The target was the co-chaperone DjlA N-terminal domain-containing protein from Gammaproteobacteria.

Target sequence (residues cited without a prefix): MGLFTVSKAPSSSDSFTKQEAFLGIALATSAVDGTIDESEAKGIFAYLLQMRMFDGYTDRQMSDIFKKLVTVLENEGVGGLVAIAKSSLPSEVWETAFACAVDIALADGVIEDSEKALLEELQEVLEVSDEIGAKILEVILIKNSG

Starting antibody Fv (heavy chain H: and light chain L:, each numbered sequentially): VH: QVQLQESGPGLVKPSETLSLTCTVSGFSVSKYIWHWVRQAPGKGLEWLGVIYILGTRRYNTPFTSRLTISVDTSKNQFSLKLSSVTAADTAVYYCARSLDYYFDHWGQGTLVTVSS VL: EIVLTQSPDFQSVTPKEKVTITCRASQSVGSELHWYQQKPDQSPKLLIKHASTLESGIPSRFSGSGSGTDFTLTINSLEAEDAATYYCQQYYPGLYTFGQGTKLEIK

Backbone model:
């Protein structure tokens, strides 16, 4: 790689802030078809704005991040979005991002086969162990029983 | 309705690269898990490899150094490259779809002959 | 790697008879064993998924059973159109493998 490495300035579509990366992964199951329902996105914003990571963020700022992510989704697909997001996200929050994606996917009690397949792949991509992944699923299923 | 169609050269010379494309109609290529499977004349089915929704790839052990599977979302296609072919790579090549660890749709298959 | 061994390799069969094909896995695959039919010069077609679940559109004369290492495909009243080669297939995390196939011909 070094001999043929070409120096490029990163484009805005090639890297994310921590918040942008986290939102990208949290939306991944909603984005698998290449589109995101506007109503679903707003519900996800309300959920995420309760986290410390988004302290001080407004609905407008979340909407602006969302527009950036939609552009990346249109150009790169959900796989490209997740790859850019993972590379931009500190490793200490990979499990947190996975947990949010699972929680979002299970929120209405129905999970499509493609969403299930995506979450299984996302677990591997985010390097979440089977032990931790199983605990995350178990806790979210318990939470959703009420 | 989902349709899969393999395309590519039917004849490839030894030591060259076999290159095939599967064109997907009816569904987005980005939504499913895609496989290549082959069948040598008079023989059984042999799984070659898979590409998952996020781009993770897995290849059958004998092919890990020679096989590349890729996706082109703009053309709704996925592809196979198999390098350094020999007569043993002569087979009908199928593209196939999965979602729950079995193959629910198959292409028609295309015969590739490796010969001087 | 998991090896799937089918029996028999070949069987000449009479219409309306019951036909049984077996698939033995070298290690347990739980219920993750699937069956395909391949007619001459055609692509394989899924018959049975998850050992015993019949695929939509497949005639009810086909059935599957078993778990762990020993699996069976049964055709309860063979029809002439069932002359084909049958394959079992499994998934072990990361790898997909097929049995060697069982060819059924009509007497």
């Amino acid at each position: 790689m070094g001999l043929f490495t070409v120096s490029k300035a990163p484009s805005s579509s090639d890297s994310f802030t921590k918040q942008e990366a986290f939102l990208g992964i949290a939306l991944a199951t909603s984005a698998v078809d290449g589109t995101i329902d506007e109503s679903e996105a707003k519900g996800i914003f309300a959920y995420l704005l309760q986290m410390r990571m988004f302290d001080g963020y407004t609905d407008r700022q979340m909407s602006d991040i969302f527009k950036k992510l939609v552009t990346v989704l249109e150009n790169e697909g959900v796989g490209g979005l997740v790859a850019i997001a993972k590379s931009s996200l500190p490793s200490e929050v990979w499990e947190t991002a996975f947990a949010c994606a699972v929680d979002i996917a299970l929120a209405d009690g129905v999970i499509e086969d493609s969403e299930k397949a995506l979450l299984e792949e996302l677990q591997e991509v985010l390097e979440v162990s089977d032990e931790i992944g199983a605990k995350i699923l178990e806790v979210i299923l318990i939470k959703n029983s009420g | 309705q989902v349709q899969l169609q393999e395309s590519g050269p039917g004849l490839v010379k030894p030591s060259e690269t076999l290159s095939l494309t599967c064109t997907v109609s009816g569904f987005s290529v980005s939504k499913y898990i895609w496989h290549w499977v082959r069948q040598a004349p008079g023989k059984g089915l042999e799984w070659l490899g898979v590409i998952y929704i996020l781009g993770t790839r897995r290849y059958n052990t004998p092919f890990t150094s020679r096989l590349t599977i890729s996706v082109d979302t703009s053309k709704n296609q996925f592809s196979l490259k198999l390098s350094s072919v020999t007569a043993a790579d002569t087979a009908v090549y199928y593209c196939a779809r999965s979602l729950d660890y079995y193959f629910d749709h198959w292409g028609q298959g295309t015969l590739v002959t490796v010969s001087s | 790697e998991i090896v799937l061994t089918q029996s028999p390799d070949f069987q000449s069969v009479t219409p309306k008879e019951k036909v049984t094909i077996t698939c033995r896995a070298s290690q347990s695959v739980g219920s993750e064993l699937h069956w395909y039919q391949q007619k001459p010069d055609q692509s394989p077609k899924l018959l049975i998924k998850h050992a015993s679940t019949l695929e939509s559109g497949i005639p009810s004369r086909f059935s599957g059973s078993g778990s762990g290492t020993d699996f069976t495909l049964t055709i309860n009243s063979l029809e002439a159109e069932d002359a084909a080669t049958y394959y079992c297939q499994q998934y072990y995390p990361g790898l997909y493998t097929f049995g060697q196939g069982t060819k059924l011909e009509i007497k």

All structures and binding outcomes described here were predicted from modelled interfaces, and none was measured.

## Mutant 1: CDR-H1 and CDR-H2

The combination H:K31Y + H:I53A + H:L54M + H:T56R was predicted to diminish binding greatly relative to the starting design. Originally, H:Lys31 lay against target Asp33 and Ser114, and H:Ile53 against Ala117 and Leu118. H:Leu54 occupied a largely hydrophobic patch formed by Val78, Gly79, Val82, Leu118, Glu121 and Leu122, while H:Thr56 hydrogen-bonded to Glu121 through both backbone and side chain.

The mutant could not be placed reliably on the target. Shortening H:Ile53 and removing the hydroxyl of H:Thr56 were plausible costs, but no single replacement could be blamed. The starting design remained the running best.

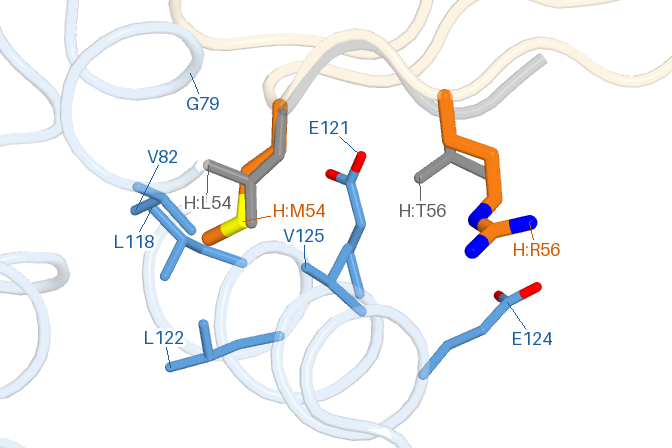
H:L54M and H:T56R are laid onto the earlier pose near Val82, Leu118, Glu121 and Glu124, with old side chains in gray, new ones in orange and target residues in blue. These views use one predicted model apiece and draw its polar contacts as dashes; only those that persist from model to model count as bonds in the text.

## Mutant 2: CDR-H2 and CDR-H3

With H:Y52N + H:I53P + H:L54W + H:Y101S, the modelled interface deteriorated severely. Three of the replaced residues had converged on target Glu121, H:Tyr52 by packing and H:Ile53 and H:Leu54 by backbone hydrogen bonds. The fourth, H:Tyr101, had formed a hydrogen bond to Glu120.

No dependable pose emerged, and the mutant was discarded. Proline lacks the amide hydrogen needed to bond to a carboxylate, and tryptophan may have been too large for the hydrophobic patch, although these effects could not be separated from those of losing the tyrosines.

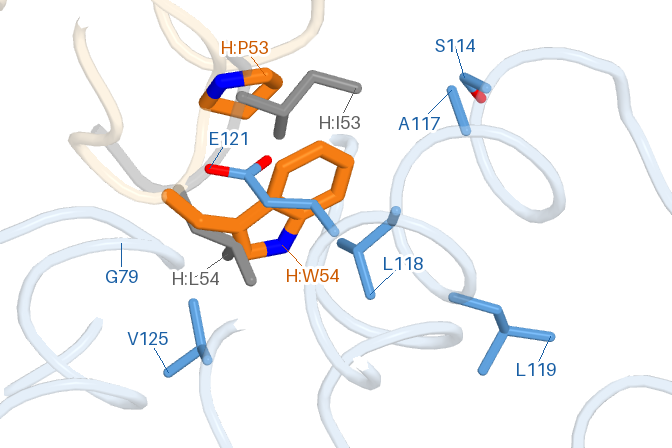
H:L54W and H:I53P are superimposed on the earlier pose beside target Gly79, Ala117, Leu118 and Glu121.

## Mutant 3: H:I53N

On its own, H:I53N was predicted to be strongly deleterious. The isoleucine had covered Ala117 and Leu118 on a target helix while its backbone bonded to Glu121. With asparagine, the binding geometry became uncertain. A short polar amide was probably a poor partner for this nonpolar surface, since it would have to shed water with little in return. Isoleucine was retained.

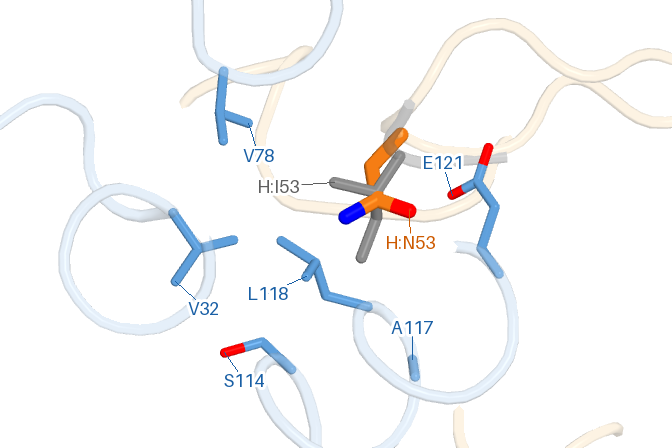
H:I53N is shown on the earlier pose with target Ser114, Ala117, Leu118 and Glu121.

## Mutant 4: L:G94R

Predicted affinity rose with L:G94R. The glycine, in CDR-L3, had made no persistent contact with the target, whereas the arginine just reached Glu124. So marginal a contact explained the gain only in part, but a positive charge may have been favored near a helix carrying Glu120, Glu121 and Glu124. This mutant became the running best.

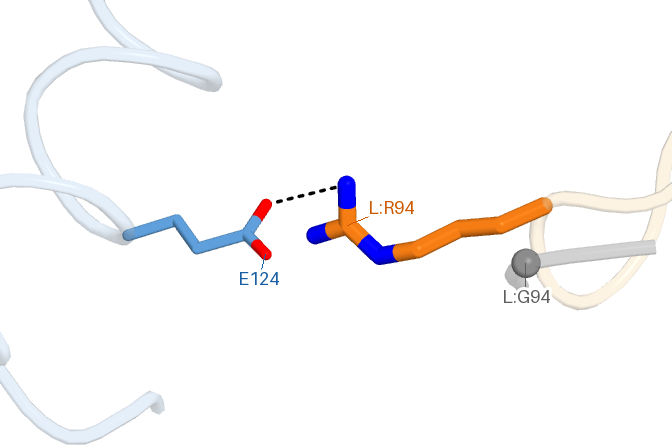
L:G94R is shown next to target Glu124.

## Mutant 5: H:L54I

The replacement H:L54I was far inferior to the running best by the score. Leucine had bridged the target segment around Val78 and Val82 and the one around Leu118, with its backbone bonded to Glu121. The isoleucine mutant gave no trustworthy arrangement from which to read new contacts.

The two side chains are similar in size and hydrophobicity, but isoleucine branches closer to the backbone. That shape may have fitted poorly in this particular sequence and pose, and the replacement was not kept.

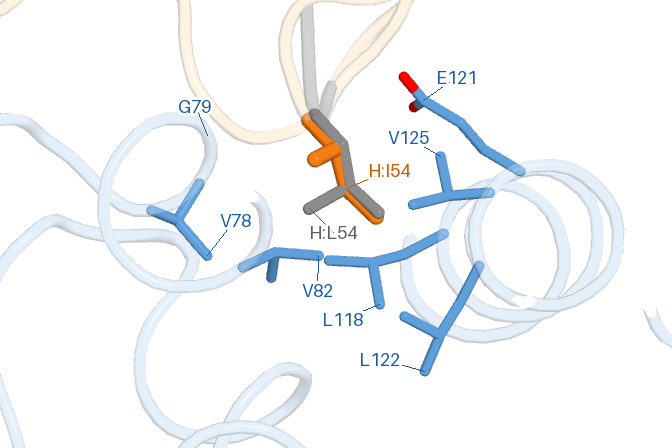
H:L54I is shown among target Val78, Gly79, Val82, Leu118, Glu121 and Leu122.

## Mutant 6: H:S30Y

In CDR-H1, H:S30Y was predicted to be neutral. Serine had hydrogen-bonded to the backbone of target Val32 and Asp33, and tyrosine instead rested against Val32. The new packing apparently made up for the lost polar interactions without exceeding them, so the running best kept its serine.

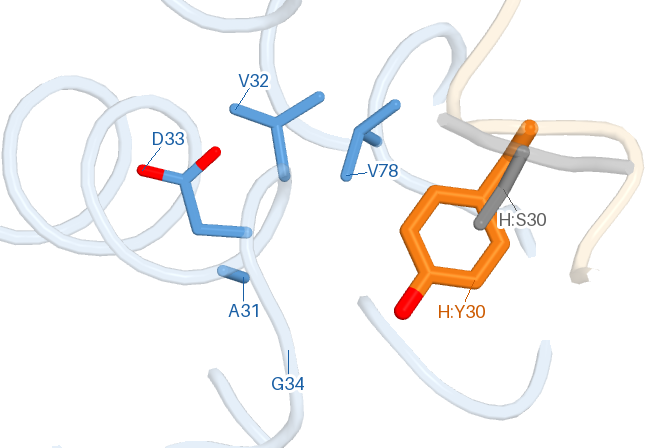
H:S30Y is shown beside target Ala31, Val32, Asp33 and Gly34.

## Mutant 7: The three heavy-chain loops

Predicted affinity fell steeply for H:K31Y + H:I53N + H:R58Y + H:L99K. In the running best, H:Lys31 contacted target Val32 and Asp33, and H:Ile53 lay across Ser114, Ala117 and Leu118. H:Arg58 formed a salt bridge with Glu124, and H:Leu99 sat against Asp113 and Ser114.

The mutant had no well-defined pose and was set aside. H:I53N had already been damaging alone and might have sufficed here. Removing two positive charges from beside acidic target residues could have added to the loss.

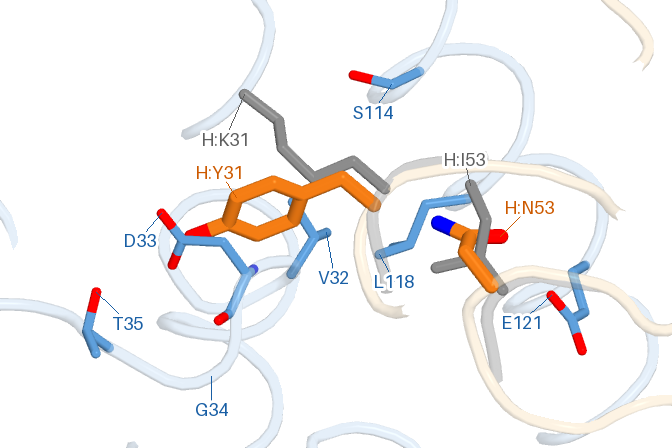
H:I53N and H:K31Y are laid onto the earlier pose near target Val32, Asp33, Ser114 and Leu118.

## Mutant 8: H:Y52P

Introducing H:Y52P was predicted to diminish binding sharply. The tyrosine had leaned on target Glu121, and with proline the complex could not be modelled with confidence. Besides removing the aromatic ring, proline restricts the backbone, and it may have distorted the adjoining stretch of CDR-H2 that bonded to the same glutamate. The running best was unchanged.

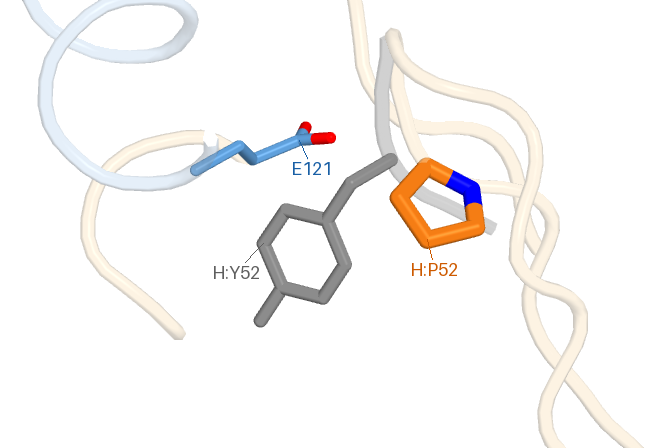
H:Y52P is shown with target Glu121.

## Mutant 9: H:T56I

The modelled interface deteriorated markedly with H:T56I. Threonine had engaged target Glu121 through packing, a backbone hydrogen bond and a side-chain hydrogen bond. The mutant's contacts could not be established. Because isoleucine preserves the branching of threonine but is larger and lacks its hydroxyl, the result suggested a need for a small hydrogen-bond donor beside the carboxylate. Threonine stayed in place.

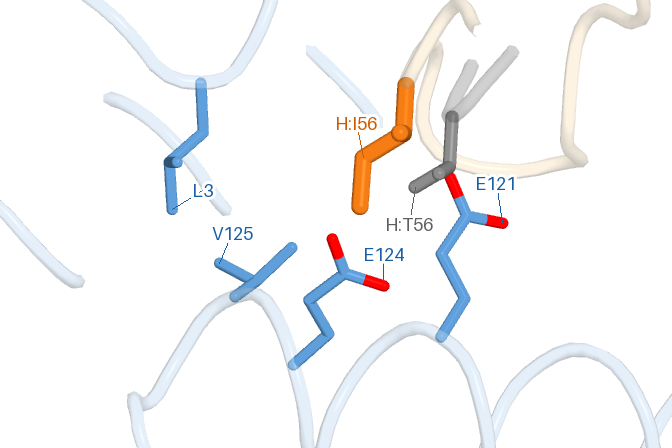
H:T56I is shown near target Leu3, Glu121, Glu124 and Val125.

## Mutant 10: H:I33E

The CDR-H1 replacement H:I33E was predicted to be highly deleterious and was not carried forward. Isoleucine had only grazed target Ala117, yet the glutamate mutant lacked a reliable pose altogether. The lost contact seemed too small to account for this. More likely, a negative charge was poorly tolerated next to a nonpolar residue on an otherwise acidic helix.

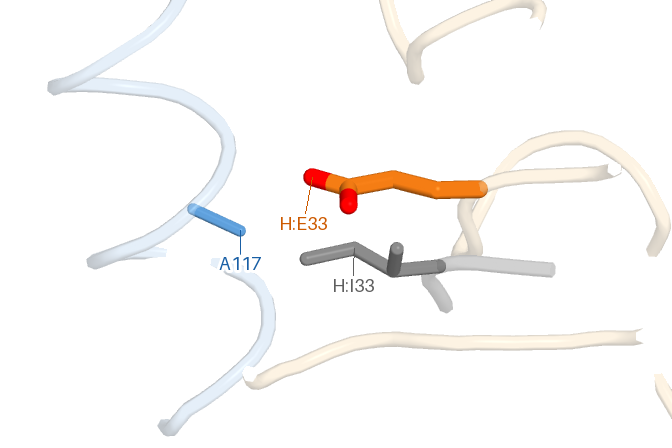
H:I33E is shown opposite target Ala117.

## Mutant 11: H:Y101W

With H:Y101W, predicted affinity fell substantially. The CDR-H3 tyrosine had hydrogen-bonded to target Glu120, whereas tryptophan made only glancing contact with it. Aromatic character was evidently not enough, and the indole probably could not put a donor where the tyrosine hydroxyl had been. The running best kept tyrosine.

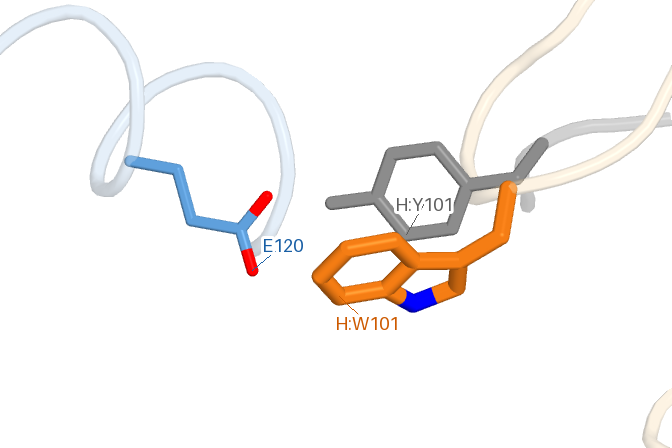
H:Y101W is shown beside target Glu120.

## Mutant 12: CDR-H1 and CDR-H2

The combination H:S28R + H:K31V + H:I53M + H:G55Y was much inferior by the score. H:Ser28 had lightly touched target Asp33, and H:Lys31 had contacted Val32 and Asp33. H:Ile53 had covered Ser114, Ala117 and Leu118, and both it and H:Gly55 had made backbone hydrogen bonds to Glu121.

No convincing placement was obtained, and the mutant was dropped. Glycine permits turn conformations that other residues disfavor, so H:G55Y may have bent the loop away from Glu121, but it was not tested alone.

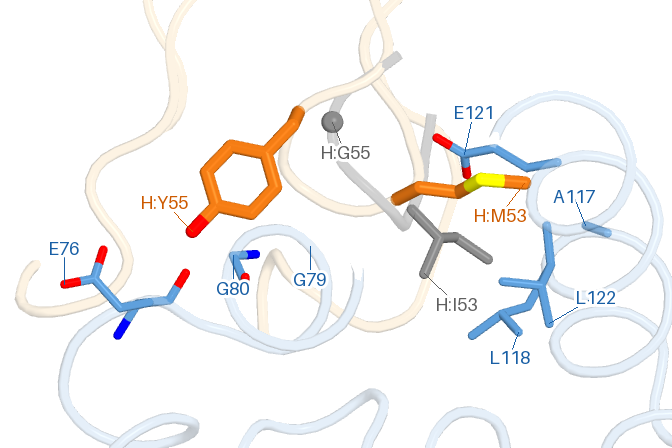
H:I53M and H:G55Y are superimposed on the earlier pose near target Gly79, Ala117, Leu118 and Glu121.

## Mutant 13: L:Y91R

In CDR-L3, L:Y91R was predicted to boost binding greatly. Tyrosine had made no lasting contact with the target, whereas arginine formed a salt bridge with Asp130. The pose also shifted: H:Tyr32 gained a hydrogen bond and packing with Asp113, and H:Ile33 settled against Ala117. In exchange, H:Lys31 left Val32 and Asp33, and H:Leu54 lost contact with Leu122.

The benefit probably reflected both the new charge pair and the reseating of the heavy chain. This mutant, carrying L:Y91R + L:G94R, became the running best.

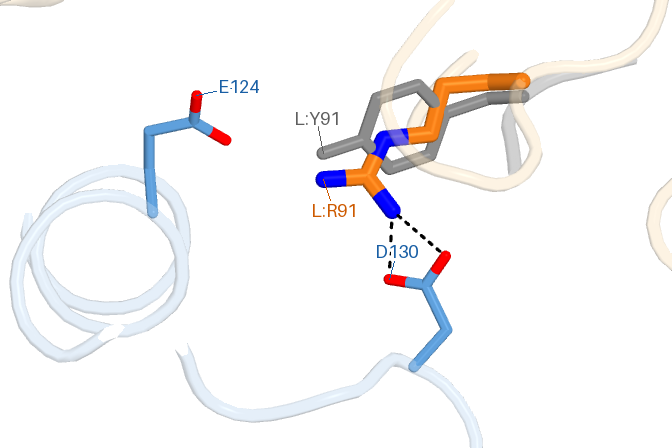
L:Y91R is shown with target Glu124 and Asp130, with the previous binder laid onto the new pose.

## Mutant 14: Both chains

The modelled interface improved with H:W34L + H:L54I + L:P93R + L:Y96W. Heavy position 34 and light position 96 had no stable target contact before or after replacement. H:Ile54 reproduced the packing of leucine on Val78, Gly79, Val82, Leu118 and Glu121, along with its backbone hydrogen bond. L:Pro93 had brushed Asp130, and L:Arg93 brushed both Glu124 and Asp130, while L:Arg94 lost a hydrogen bond to the backbone of Val128.

These contacts did not clearly explain the gain. Extra positive charge near the acidic residues may have helped, but its contribution was not isolated. H:L54I, strongly deleterious in mutant 5, was accommodated here, perhaps because of the shifted pose or the accompanying replacements. All four entered the running best.

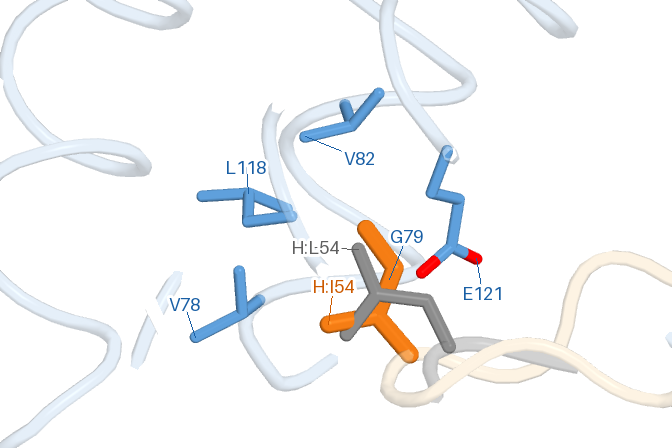
H:L54I is shown against target Val78, Gly79, Val82, Leu118 and Glu121.

## Mutant 15: L:R91K

Predicted affinity was essentially unchanged by L:R91K. Arginine by then formed salt bridges with both target Glu124 and Asp130, and lysine preserved them. This suggested that a positive charge on a long side chain mattered more than the guanidinium group itself. The running best retained arginine.

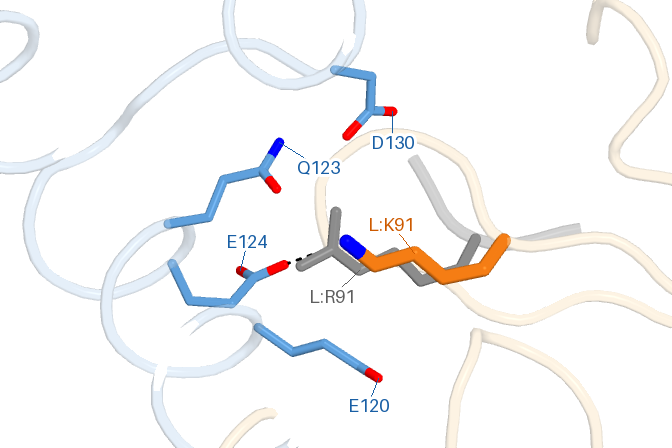
L:R91K is shown near target Glu120, Gln123, Glu124 and Asp130.

## Mutant 16: H:I53R

The replacement H:I53R was predicted to be neutral. Arginine kept the packing of isoleucine on target Ser114, Ala117 and Leu118, as well as the backbone bond to Glu121. It added contact with Val32, a salt bridge with Asp33 and a hydrogen bond to the backbone of Ser114, but H:Tyr32 lost its hydrogen bond to Asp113.

That loss, together with the cost of ordering and desolvating arginine, may have cancelled the gains. Unlike asparagine, arginine has a long aliphatic stem that could presumably stand in for isoleucine. The replacement was not adopted.

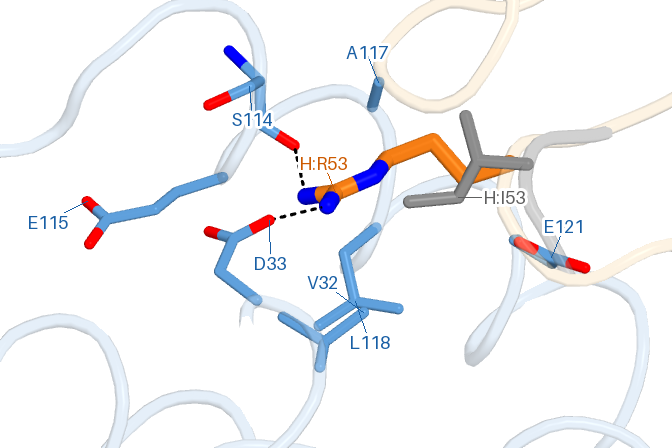
H:I53R is shown among target Val32, Asp33, Ser114, Ala117, Leu118 and Glu121.

## The final design and the target's preferences

The best design overall was mutant 14, which was far superior to the starting design by the score. It carried H:W34L + H:L54I + L:Y91R + L:P93R + L:G94R + L:Y96W.

Final sequence: VH: QVQLQESGPGLVKPSETLSLTCTVSGFSVSKYILHWVRQAPGKGLEWLGVIYIIGTRRYNTPFTSRLTISVDTSKNQFSLKLSSVTAADTAVYYCARSLDYYFDHWGQGTLVTVSS VL: EIVLTQSPDFQSVTPKEKVTITCRASQSVGSELHWYQQKPDQSPKLLIKHASTLESGIPSRFSGSGSGTDFTLTINSLEAEDAATYYCQQRYRRLWTFGQGTKLEIK

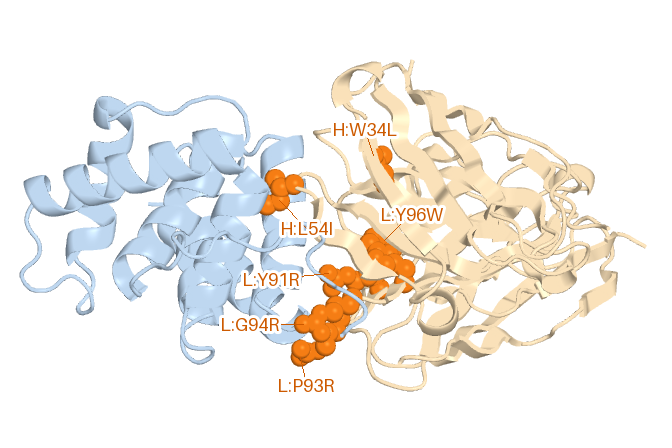
The whole final complex is shown with the target in pale blue, the binder in pale orange and the side chains that differ from the start as orange spheres.

The final interface was modelled with confidence and centred on the target's helical stretch from Asp113 to Val125. The predictions favored a CDR-H2 that held Glu121 through the backbone of heavy positions 53 to 56, supported by the ring of H:Tyr52 and the hydroxyl of H:Thr56. Heavy position 53 suited a side chain with enough aliphatic surface to cover Ala117 and Leu118. Heavy position 54 filled the patch around Val78, Val82 and Leu118 with leucine or, only in the later background, isoleucine.

Around this core, the predictions favored hydrogen-bond donors and positive charges facing the acidic surface. H:Tyr32 bonded to Asp113 and the backbone of H:Asp100 to Glu120, while H:Tyr101 now lay against Glu120 and bonded to Gln123. H:Ile33 and H:Leu99 added packing around Ala117, and H:Arg58 paired with Glu124. The clearest predicted gains came from basic residues in CDR-L3, above all at light position 91, where either arginine or lysine could bridge Glu124 and Asp130, and also at light position 94, beside Glu124.

In the heavy chain, the predictions disfavored glutamate at position 33, proline at 52, a short polar side chain at 53, and bulkier residues lacking the hydroxyl at 56 or 101. Every mutant that changed several CDR-H2 residues at once also fared poorly. The favored approach was therefore to preserve that loop's hold on Glu121 and add positive charge where the light chain faced Glu124 and Asp130.